Fitting a nanobody to an SseB-like protein

How can a binder cover a surface where oily and aromatic side chains lie among charged groups and exposed backbone? It must bury the first kind without leaving the others short of partners. That is the problem posed by this site on a type III secretion system SseB-like protein from Lentzea. All structures and binding effects described here are predicted by computer rather than measured in a laboratory.

Target sequence: MHDENEAVAHARRYREGGGNPEAFLRAFRESTVYLQRIDPLSLPVVSIEGLNWLAAFSSPERLQEHLAARGESTEAHYLAVTGERLLDHYLPALPRNTGVVFDNGAEHMMSLPPVRGIVADELAVDA

Starting nanobody (VHH): EVQLVESGGGLVQAGGSLRLFCAASGFSVSTNNMAWLRQAPGKRREWVALISFAGNAAYADSVKDRFTISRDNAKNTVSLQMNSLKPEDTAIYFCARLGFGDNTLWGQGTQVTVSS

The predicted pose of the binder on its target:
């Protein structure tokens, strides 16, 4: 059993009704997250109803589980970055109105929509 | 069981107001990202308003300053106050709990018709 990162711990507490959204966001920004890498220049962004979503995972194992559940490749190539770099550095290079889904498929899944207070103000859907 | 049920739709004259409600069961609105979307005849469904798990609200340009999303954690509901309605606002309005792909939970929708 691997030690869970702080973002997972806070996500679980939050979904159980005892957590704090600010604490989760802080822990997410400080944690390492894993992104599926399609090629050196792009990340897989899914567009739904005028919003874009990028899946990020607390471990390579959770990324692999996500891909397997969707019937995709069992080989996962990934990029490891901090949540801070994802939100502040990678999101600006992606289509506007992109949010992040943390640990899709897990009970502690958290969606970070592209709104003020979660992403940089200039990246928010209504910026 | 997990579900969303919209209500409050109807016919209203241009310039009027209407309030939509979305009752959630099986999960808490306070720990989820909730949204209203709409689909006009012959058009793609589009997001209208959302409220994040942290309580931050955002609006599409077409409804900014006219619509207000809010949530009532005690009643486990999300509402959409729609003011200064225009014929262009005519659509089926859907409440949603935002998720990744197939994980978005949708209500059945409520019709809003704005007559001139």
């Amino acid at each position: 059993m691997h030690d869970e990162n702080e973002a997972v711990a806070h996500a679980r507490r939050y979904r159980e009704g005892g957590g704090n959204p600010e604490a989760f966001l802080r822990a997410f920004r400080e944690s390492t997250v894993y992104l599926q890498r399609i090629d050196p220049l792009s990340l897989p962004v899914v567009s739904i109803e005028g919003l874009n979503w990028l899946a990020a995972f607390s471990s390579p194992e959770r990324l692999q589980e996500h891909l397997a559940a969707r019937g995709e490749s069992t080989e996962a190539h990934y990029l490891a970055v901090t949540g801070e770099r994802l939100l502040d550095h990678y999101l600006p290079a992606l289509p506007r109105n992109t949010g992040v889904v943390f640990d899709n498929g897990a009970e502690h899944m958290m969606s970070l929509p592209p709104v003020r207070g979660i992403v940089a103000d200039e990246l928010a859907v209504d910026a | 069981e997990v579900q969303l049920v919209e209500s409050g739709g109807g016919l209203v004259q241009a310039g009027g107001s209407l309030r939509l409600f979305c009752a959630a069961s099986g999960f808490s609105v306070s720990t989820n990202n909730m949204a209203w979307l709409r689909q006009a005849p012959g058009k793609r469904r589009e997001w209208v308003a959302l409220i994040s798990f942290a309580g931050n609200a955002a609006y599409a340009d077409s409804v900014k300053d006219r619509f207000t999303i809010s949530r009532d954690n005690a009643k486990n509901t999300v509402s959409l106050q729609m003011n200064s309605l225009k014929p262009e606002d005519t659509a089926i309005y859907f409440c949603a709990r935002l998720g990744f792909g197939d994980n978005t939970l949708w209500g059945q929708g409520t019709q809003v018709t704005v007559s001139s």

Residues are numbered sequentially along each chain, not by an antibody scheme. Every change is made in the binder, and each design is compared with the parent sequence, meaning the best one so far.

Problem: Phe53 in CDR2 lies against target Tyr14, Pro21, Phe24, Leu25, Met110 and Ile118, while Phe100 in CDR3 meets a patch including target Val46, Trp53 and Val101. Does the F53S, F100V design still hold onto the target as well as before?

Solution: No, it is predicted to hold on far less well, and the parent sequence stays. No reliable bound arrangement emerges. Removing both rings probably leaves hydrophobic surface uncovered, though the changes cannot be judged separately.

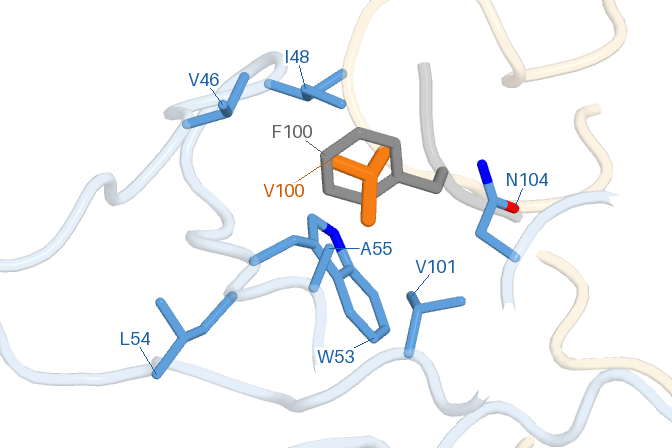
F100V near target Val46, Trp53 and Val101, with the old side chain gray, the new one orange and target residues blue. Each close-up shows one of several predicted models, with close polar atoms joined by dashes; the discussion ignores those that don't recur across predictions.

Problem: Thr31 in CDR1 touches target Tyr14, and Leu50 in CDR2 rests on target Pro113 and Val115. Is the effect of T31N with L50Y on affinity positive, negative, or null?

Solution: Strongly negative in the prediction, so neither change is kept. The binder cannot be placed with confidence. Tyrosine may be too bulky for the leucine's space, but Asn31 could also contribute.

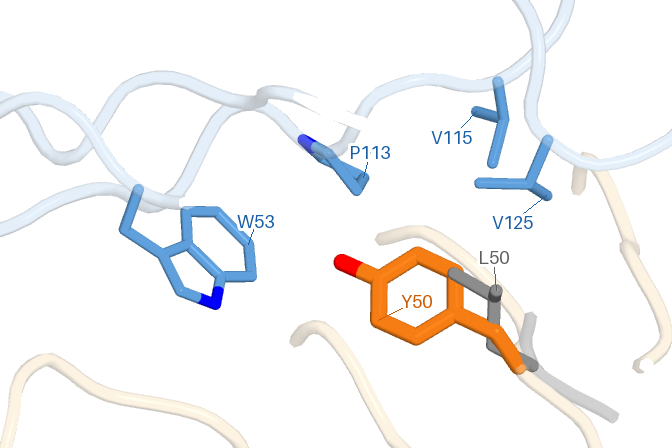
L50Y beside target Pro113, Val115 and Val125.

Problem: Binder Phe53 sits by target Phe24 and Met110, and binder Phe100 by target Trp53 and Val101. What's the binding verdict on F53I with F100Y?

Solution: Unfavorable: weaker predicted binding, and the design is set aside. Its placement is uncertain. Isoleucine remains oily and tyrosine remains aromatic, which suggests that at least one of these sites is sensitive to exact shape.

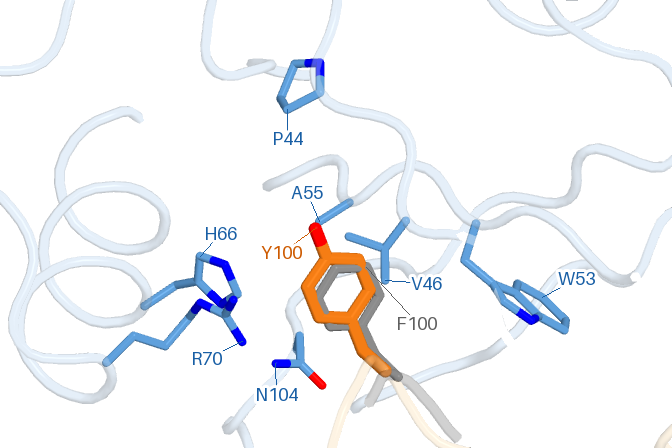
F100Y among target Val46, Trp53, His66 and Arg70.

Problem: Asn56 in CDR2 touches target Arg116 and hydrogen-bonds to its backbone, while Gly99 in CDR3 only grazes target Ile48. Could you tell whether N56T with G99L improves affinity?

Solution: Yes, predicted affinity improves, and this becomes the parent sequence. Thr56 preserves the Arg116 contacts, and binder Leu99 and Asn103 now reach target Met109. Binder Ser52 eases off target Pro113, and Phe100 off target Ala55. Added hydrophobic burial by leucine is a plausible cause, although neither change is tested alone.

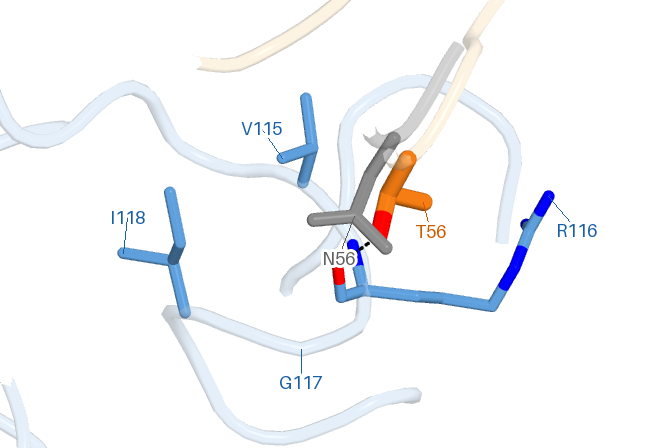
N56T next to target Val115, Arg116 and Gly117.

Problem: Ser52 in CDR2 brushes target Pro113, Val115 and Ile118, and binder Phe100 now contacts target Ile48, Trp53, Val101 and Asn104. Does S52Y with F100I weaken the interaction?

Solution: Yes, it greatly weakens the modelled interaction, and the parent sequence stands. With no trustworthy structure, one can only infer that tyrosine crowds the target loop, that isoleucine replaces a flat ring poorly, or both.

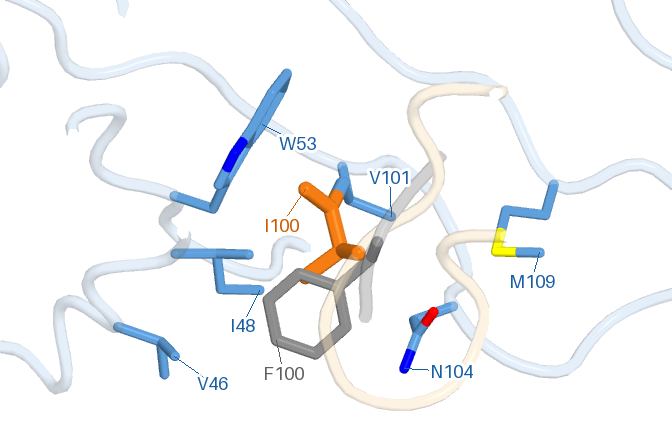
F100I facing target Ile48, Trp53, Val101 and Asn104.

Problem: Binder Phe53 occupies the hydrophobic pocket around target Tyr14, Phe24 and Met110, and binder Leu99 touches target Met109. Does the F53N, L99G design hold on as well as before?

Solution: No, its computed hold is far weaker, and it is dropped. No dependable pose is found. Glycine at 99 was compatible with the starting complex, so suspicion falls mainly on putting a polar amide in an oily pocket.

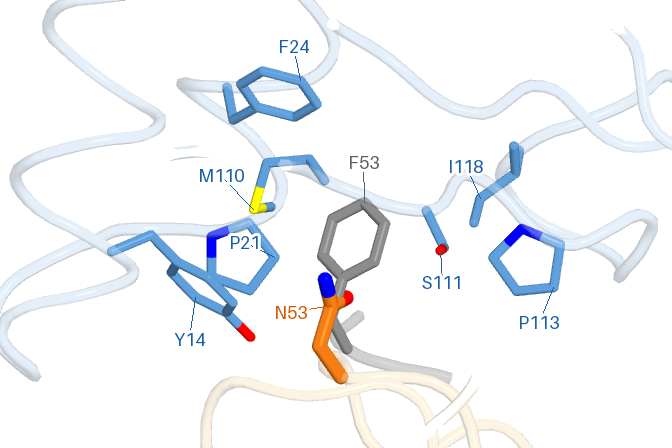
F53N among target Tyr14, Pro21, Phe24 and Met110.

Problem: Binder Ser52 makes only glancing contact with target Pro113, Val115 and Ile118. Is the effect of S52V alone positive, negative, or null?

Solution: Negative, with a large predicted loss, so serine stays. Valine does settle against Pro113 and Val115, so the contacts do not explain the result. Perhaps this spot needs a small polar residue to preserve the shape of CDR2.

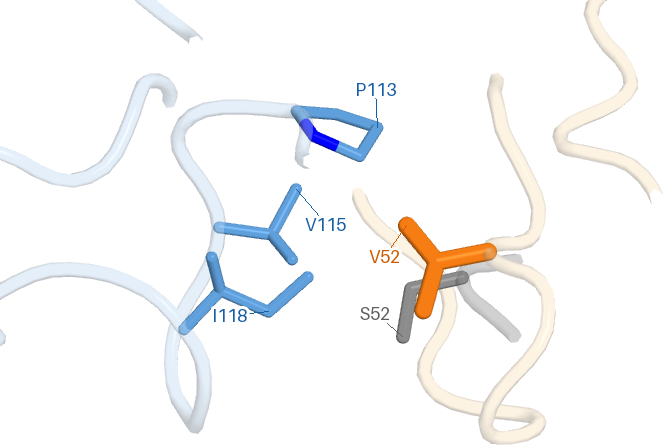
S52V beside target Pro113, Val115 and Ile118.

Problem: Leu98 in CDR3 leans on target Trp53. What's the binding verdict on L98D?

Solution: Favorable: much stronger predicted binding, and the change enters the parent sequence. Asp98 hydrogen-bonds to target Ser111, and binder Asp102 gains a backbone hydrogen bond to target Asn104. A carboxylate probably suits this polar spot better than leucine does, and it may help CDR3 settle.

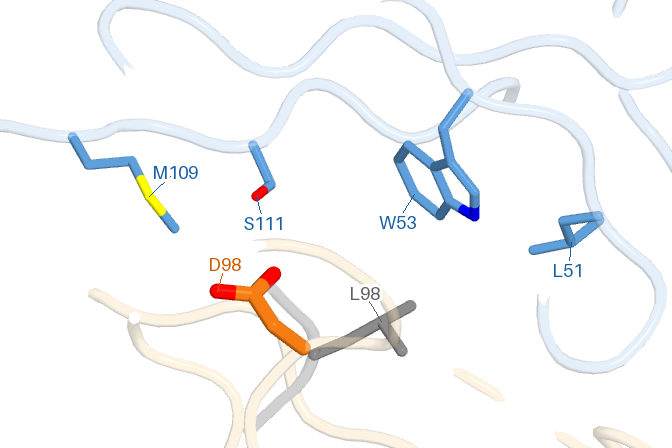
L98D near target Trp53, Met109 and Ser111.

Problem: Ala58 in CDR2 touches target Val115, and binder Asp98 bonds to target Ser111. Can you say whether A58P with D98Y improves affinity?

Solution: No, computed affinity drops, and both are discarded. Pro58 adds contact with target Val125 and Asp126, while Tyr98 bonds to target Glu49 and lies on target Trp53. Among other shifts, hydrogen bonds vanish between binder Asn32 and target Arg15 and between binder Asp102 and target Asn104. The new contacts may not repay losing the acid or stiffening the backbone with proline.

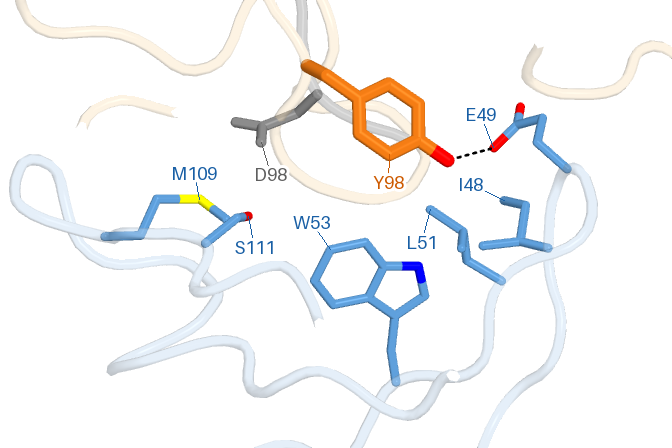
D98Y with target Glu49, Trp53 and Ser111.

Problem: Ala54 in CDR2 touches target Pro21. Asp102 in CDR3 forms a salt bridge with target Arg70, bonds to target Asn104 and touches Gly105 beside it. Does A54W with D102H weaken the interaction?

Solution: Yes, the predicted interaction weakens, and the parent sequence remains. Trp54 spreads onto target Glu22, Leu25, Gly117 and Ile118. His102 keeps the Asn104 bonds and adds others to the backbone of target Gly105 and Ala106, but the salt bridge is gone. That loss or tryptophan's bulk might be responsible.

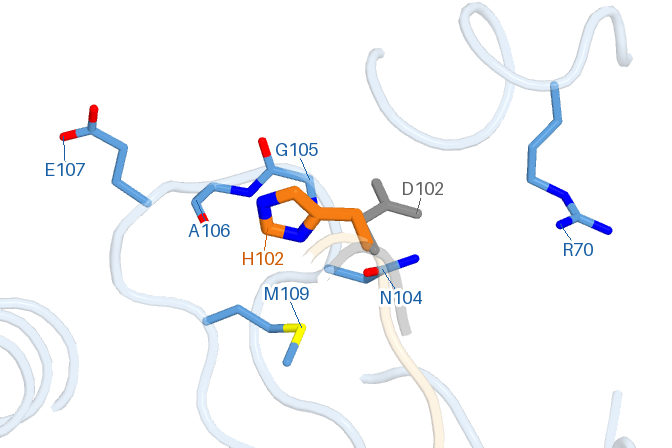
D102H near target Arg70, Asn104, Gly105 and Ala106.

Problem: Binder Leu50 rests on target Pro113 and Val115, and Asn103 in CDR3 on target Met109. Does the L50F, N103Q design still hold on as well?

Solution: No, it is expected to hold on less well and is not kept. Gln103 retains Met109, but Phe50 meets only Pro113. Binder Ala58 loses target Val115, and Asp98 its bond to target Ser111. As with tyrosine earlier, a ring at 50 may push the surfaces apart.

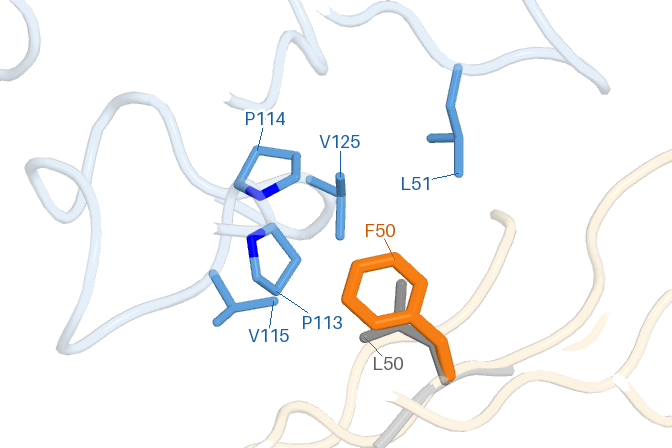
L50F beside target Leu51, Pro113 and Val115.

Problem: Binder Asp102 pairs with target Arg70 and Asn104, while binder Asn103 touches target Met109. Is the effect of D102I with N103R positive, negative, or null?

Solution: About null in the prediction, so the parent sequence is unchanged. Ile102 keeps the backbone bond to Asn104, and Arg103 touches Met109 and the like-charged target Arg15. The salt bridge and the bond from binder Asp98 to target Ser111 both disappear, suggesting that neither is indispensable or that new packing compensates.

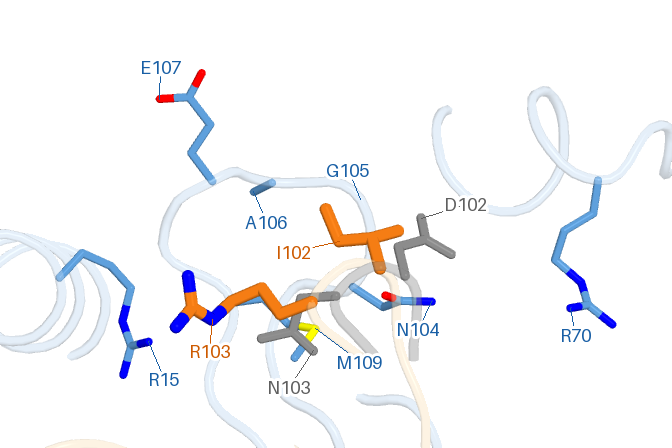
D102I and N103R with target Arg15, Arg70, Asn104 and Met109.

Problem: Ser30 in CDR1 skims target Tyr14, and binder Asp98 bonds to target Ser111. What's the binding verdict on S30L with D98E?

Solution: Indifferent: no real change in predicted binding, and neither is carried forward. Leu30 still hardly reaches Tyr14, and Glu98 keeps the Ser111 bond. Either acid appears to serve at 98.

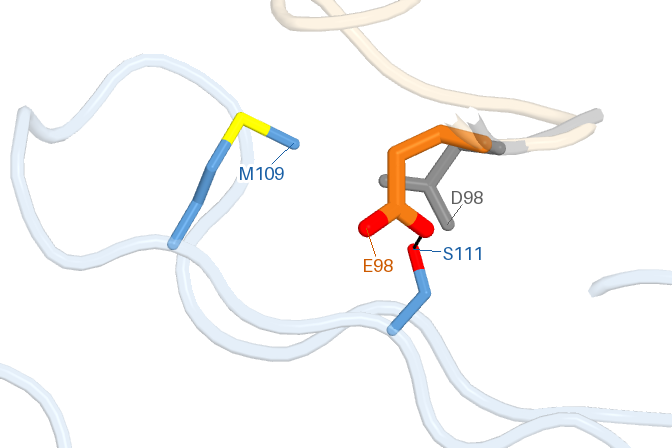
D98E next to target Met109 and Ser111.

Problem: Binder Leu50 covers target Pro113 and Val115, which binder Ser52 touches lightly. Could you tell whether L50G with S52E improves affinity?

Solution: No, predicted affinity drops sharply, and the design is dropped. Its bound geometry is unresolved. Glycine probably removes useful packing, while glutamate would bring bulk and charge to a nonpolar stretch.

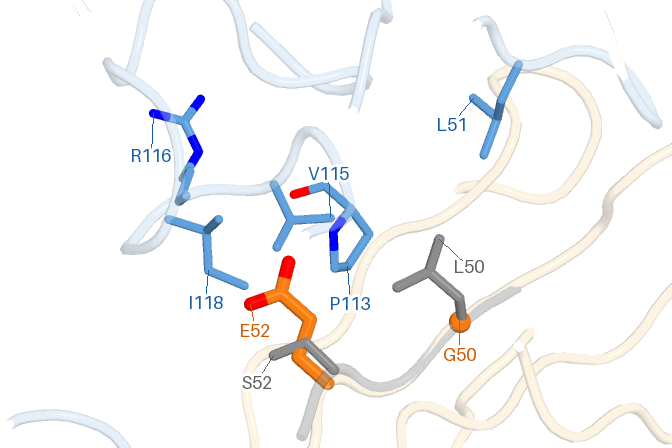
S52E and L50G, laid onto the earlier design's pose, near target Pro113, Val115 and Ile118.

Problem: Binder Ala54 touches target Pro21, while Thr104 in CDR3 has no lasting target contact. Does A54I with T104N weaken the interaction?

Solution: No, the modelled interaction tightens, and both changes join the parent sequence. Ile54 keeps Pro21 and adds target Gly117 and Ile118, whereas the binder's new Asn104 finds no steady partner. Moderate hydrophobic growth at 54 is the likelier cause, though it is not isolated.

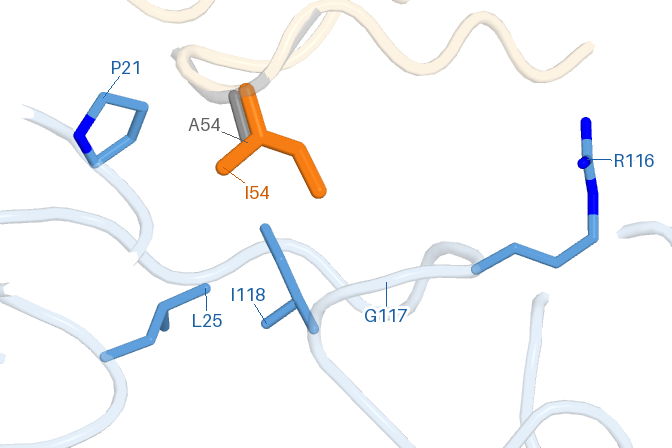
A54I among target Pro21, Gly117 and Ile118.

Problem: Binder Phe53 fills its pocket and makes a backbone hydrogen bond to target Tyr14, while Tyr59 in CDR2 just reaches target Asp126. Does the F53E, Y59H design hold on as well as before?

Solution: No, it is predicted to hold on far less well, so the parent sequence stays. No convincing complex results. Burying a carboxylate among oily side chains is the probable cost, with the share of His59 unknown.

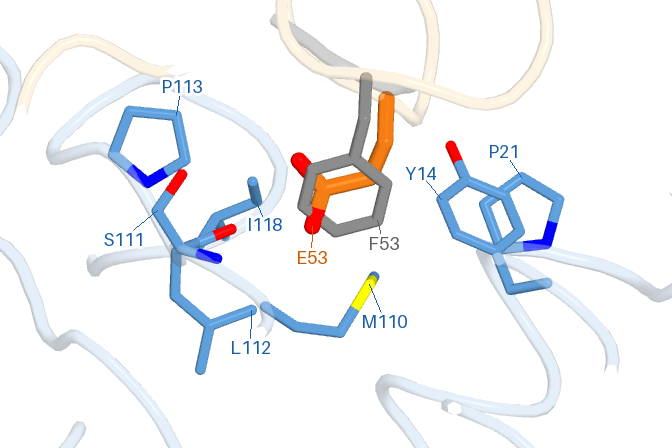
F53E near target Tyr14, Pro21, Met110 and Ile118.

Problem: Asn33 in CDR1 bonds to the backbone of target Ser111 and touches target Pro113, while binder Phe53 lies among target Tyr14, Phe24 and their neighbors. Is the effect of N33M with F53R positive, negative, or null?

Solution: Strongly negative for computed affinity, and neither is kept. Met33 touches target Trp53, Ser111 and Pro113 without the hydrogen bond. Arg53 bonds to the backbone of target Met109 but retains only Met110 from the pocket. Vacating the pocket and losing the Asn33 bond may both matter.

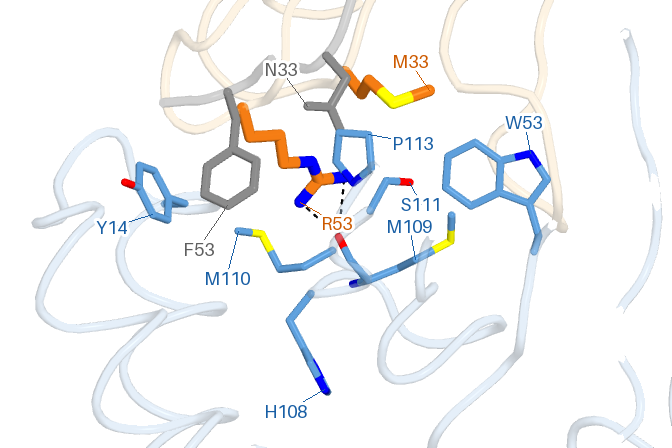
F53R and N33M with target Trp53, Met109, Met110 and Ser111.

The best design overall carries A54I, N56T, L98D, G99L and T104N. It is predicted to bind far better than the starting nanobody, and its interface is modelled with confidence.

Final sequence: EVQLVESGGGLVQAGGSLRLFCAASGFSVSTNNMAWLRQAPGKRREWVALISFIGTAAYADSVKDRFTISRDNAKNTVSLQMNSLKPEDTAIYFCARDLFGDNNLWGQGTQVTVSS

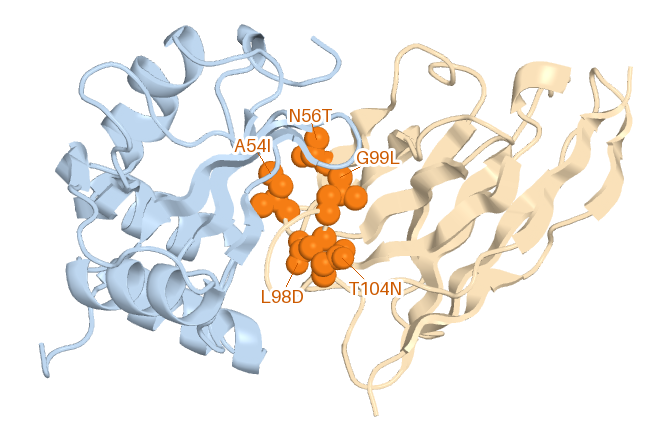
The whole final complex, with the target pale blue, the binder pale orange and side chains that differ from the start as orange spheres.

The predictions favor a binder with phenylalanine at 53, in the pocket around target Tyr14, Phe24 and Met110, and at 100, against target Ile48, Trp53 and Val101. Every design replacing either fares worse, though always with a second change present. They also favor medium aliphatic side chains at binder positions 50, 54 and 99, which finally rest on target Pro113, on Pro21 and Ile118, and on Leu51 and Trp53, respectively.

Among the binder's polar positions, the clearest predicted preferences are serine at 52 and an acid at 98. The bond from Asp98 to target Ser111 is absent from the final interface, so it may not be the whole reason. Binder Asn33, Thr56 and Asp102 supply hydrogen bonds. Framework Leu37, Arg45, Trp47 and Trp106 gather around target Glu49, but no design tests them.

The predictions argue against small, polar or charged replacements at binder position 53, rings or glycine at 50, and larger side chains at 52. Designs with Trp54 or Tyr98 gain contacts yet lose predicted affinity, so bulk is favored only where its shape and chemistry fit.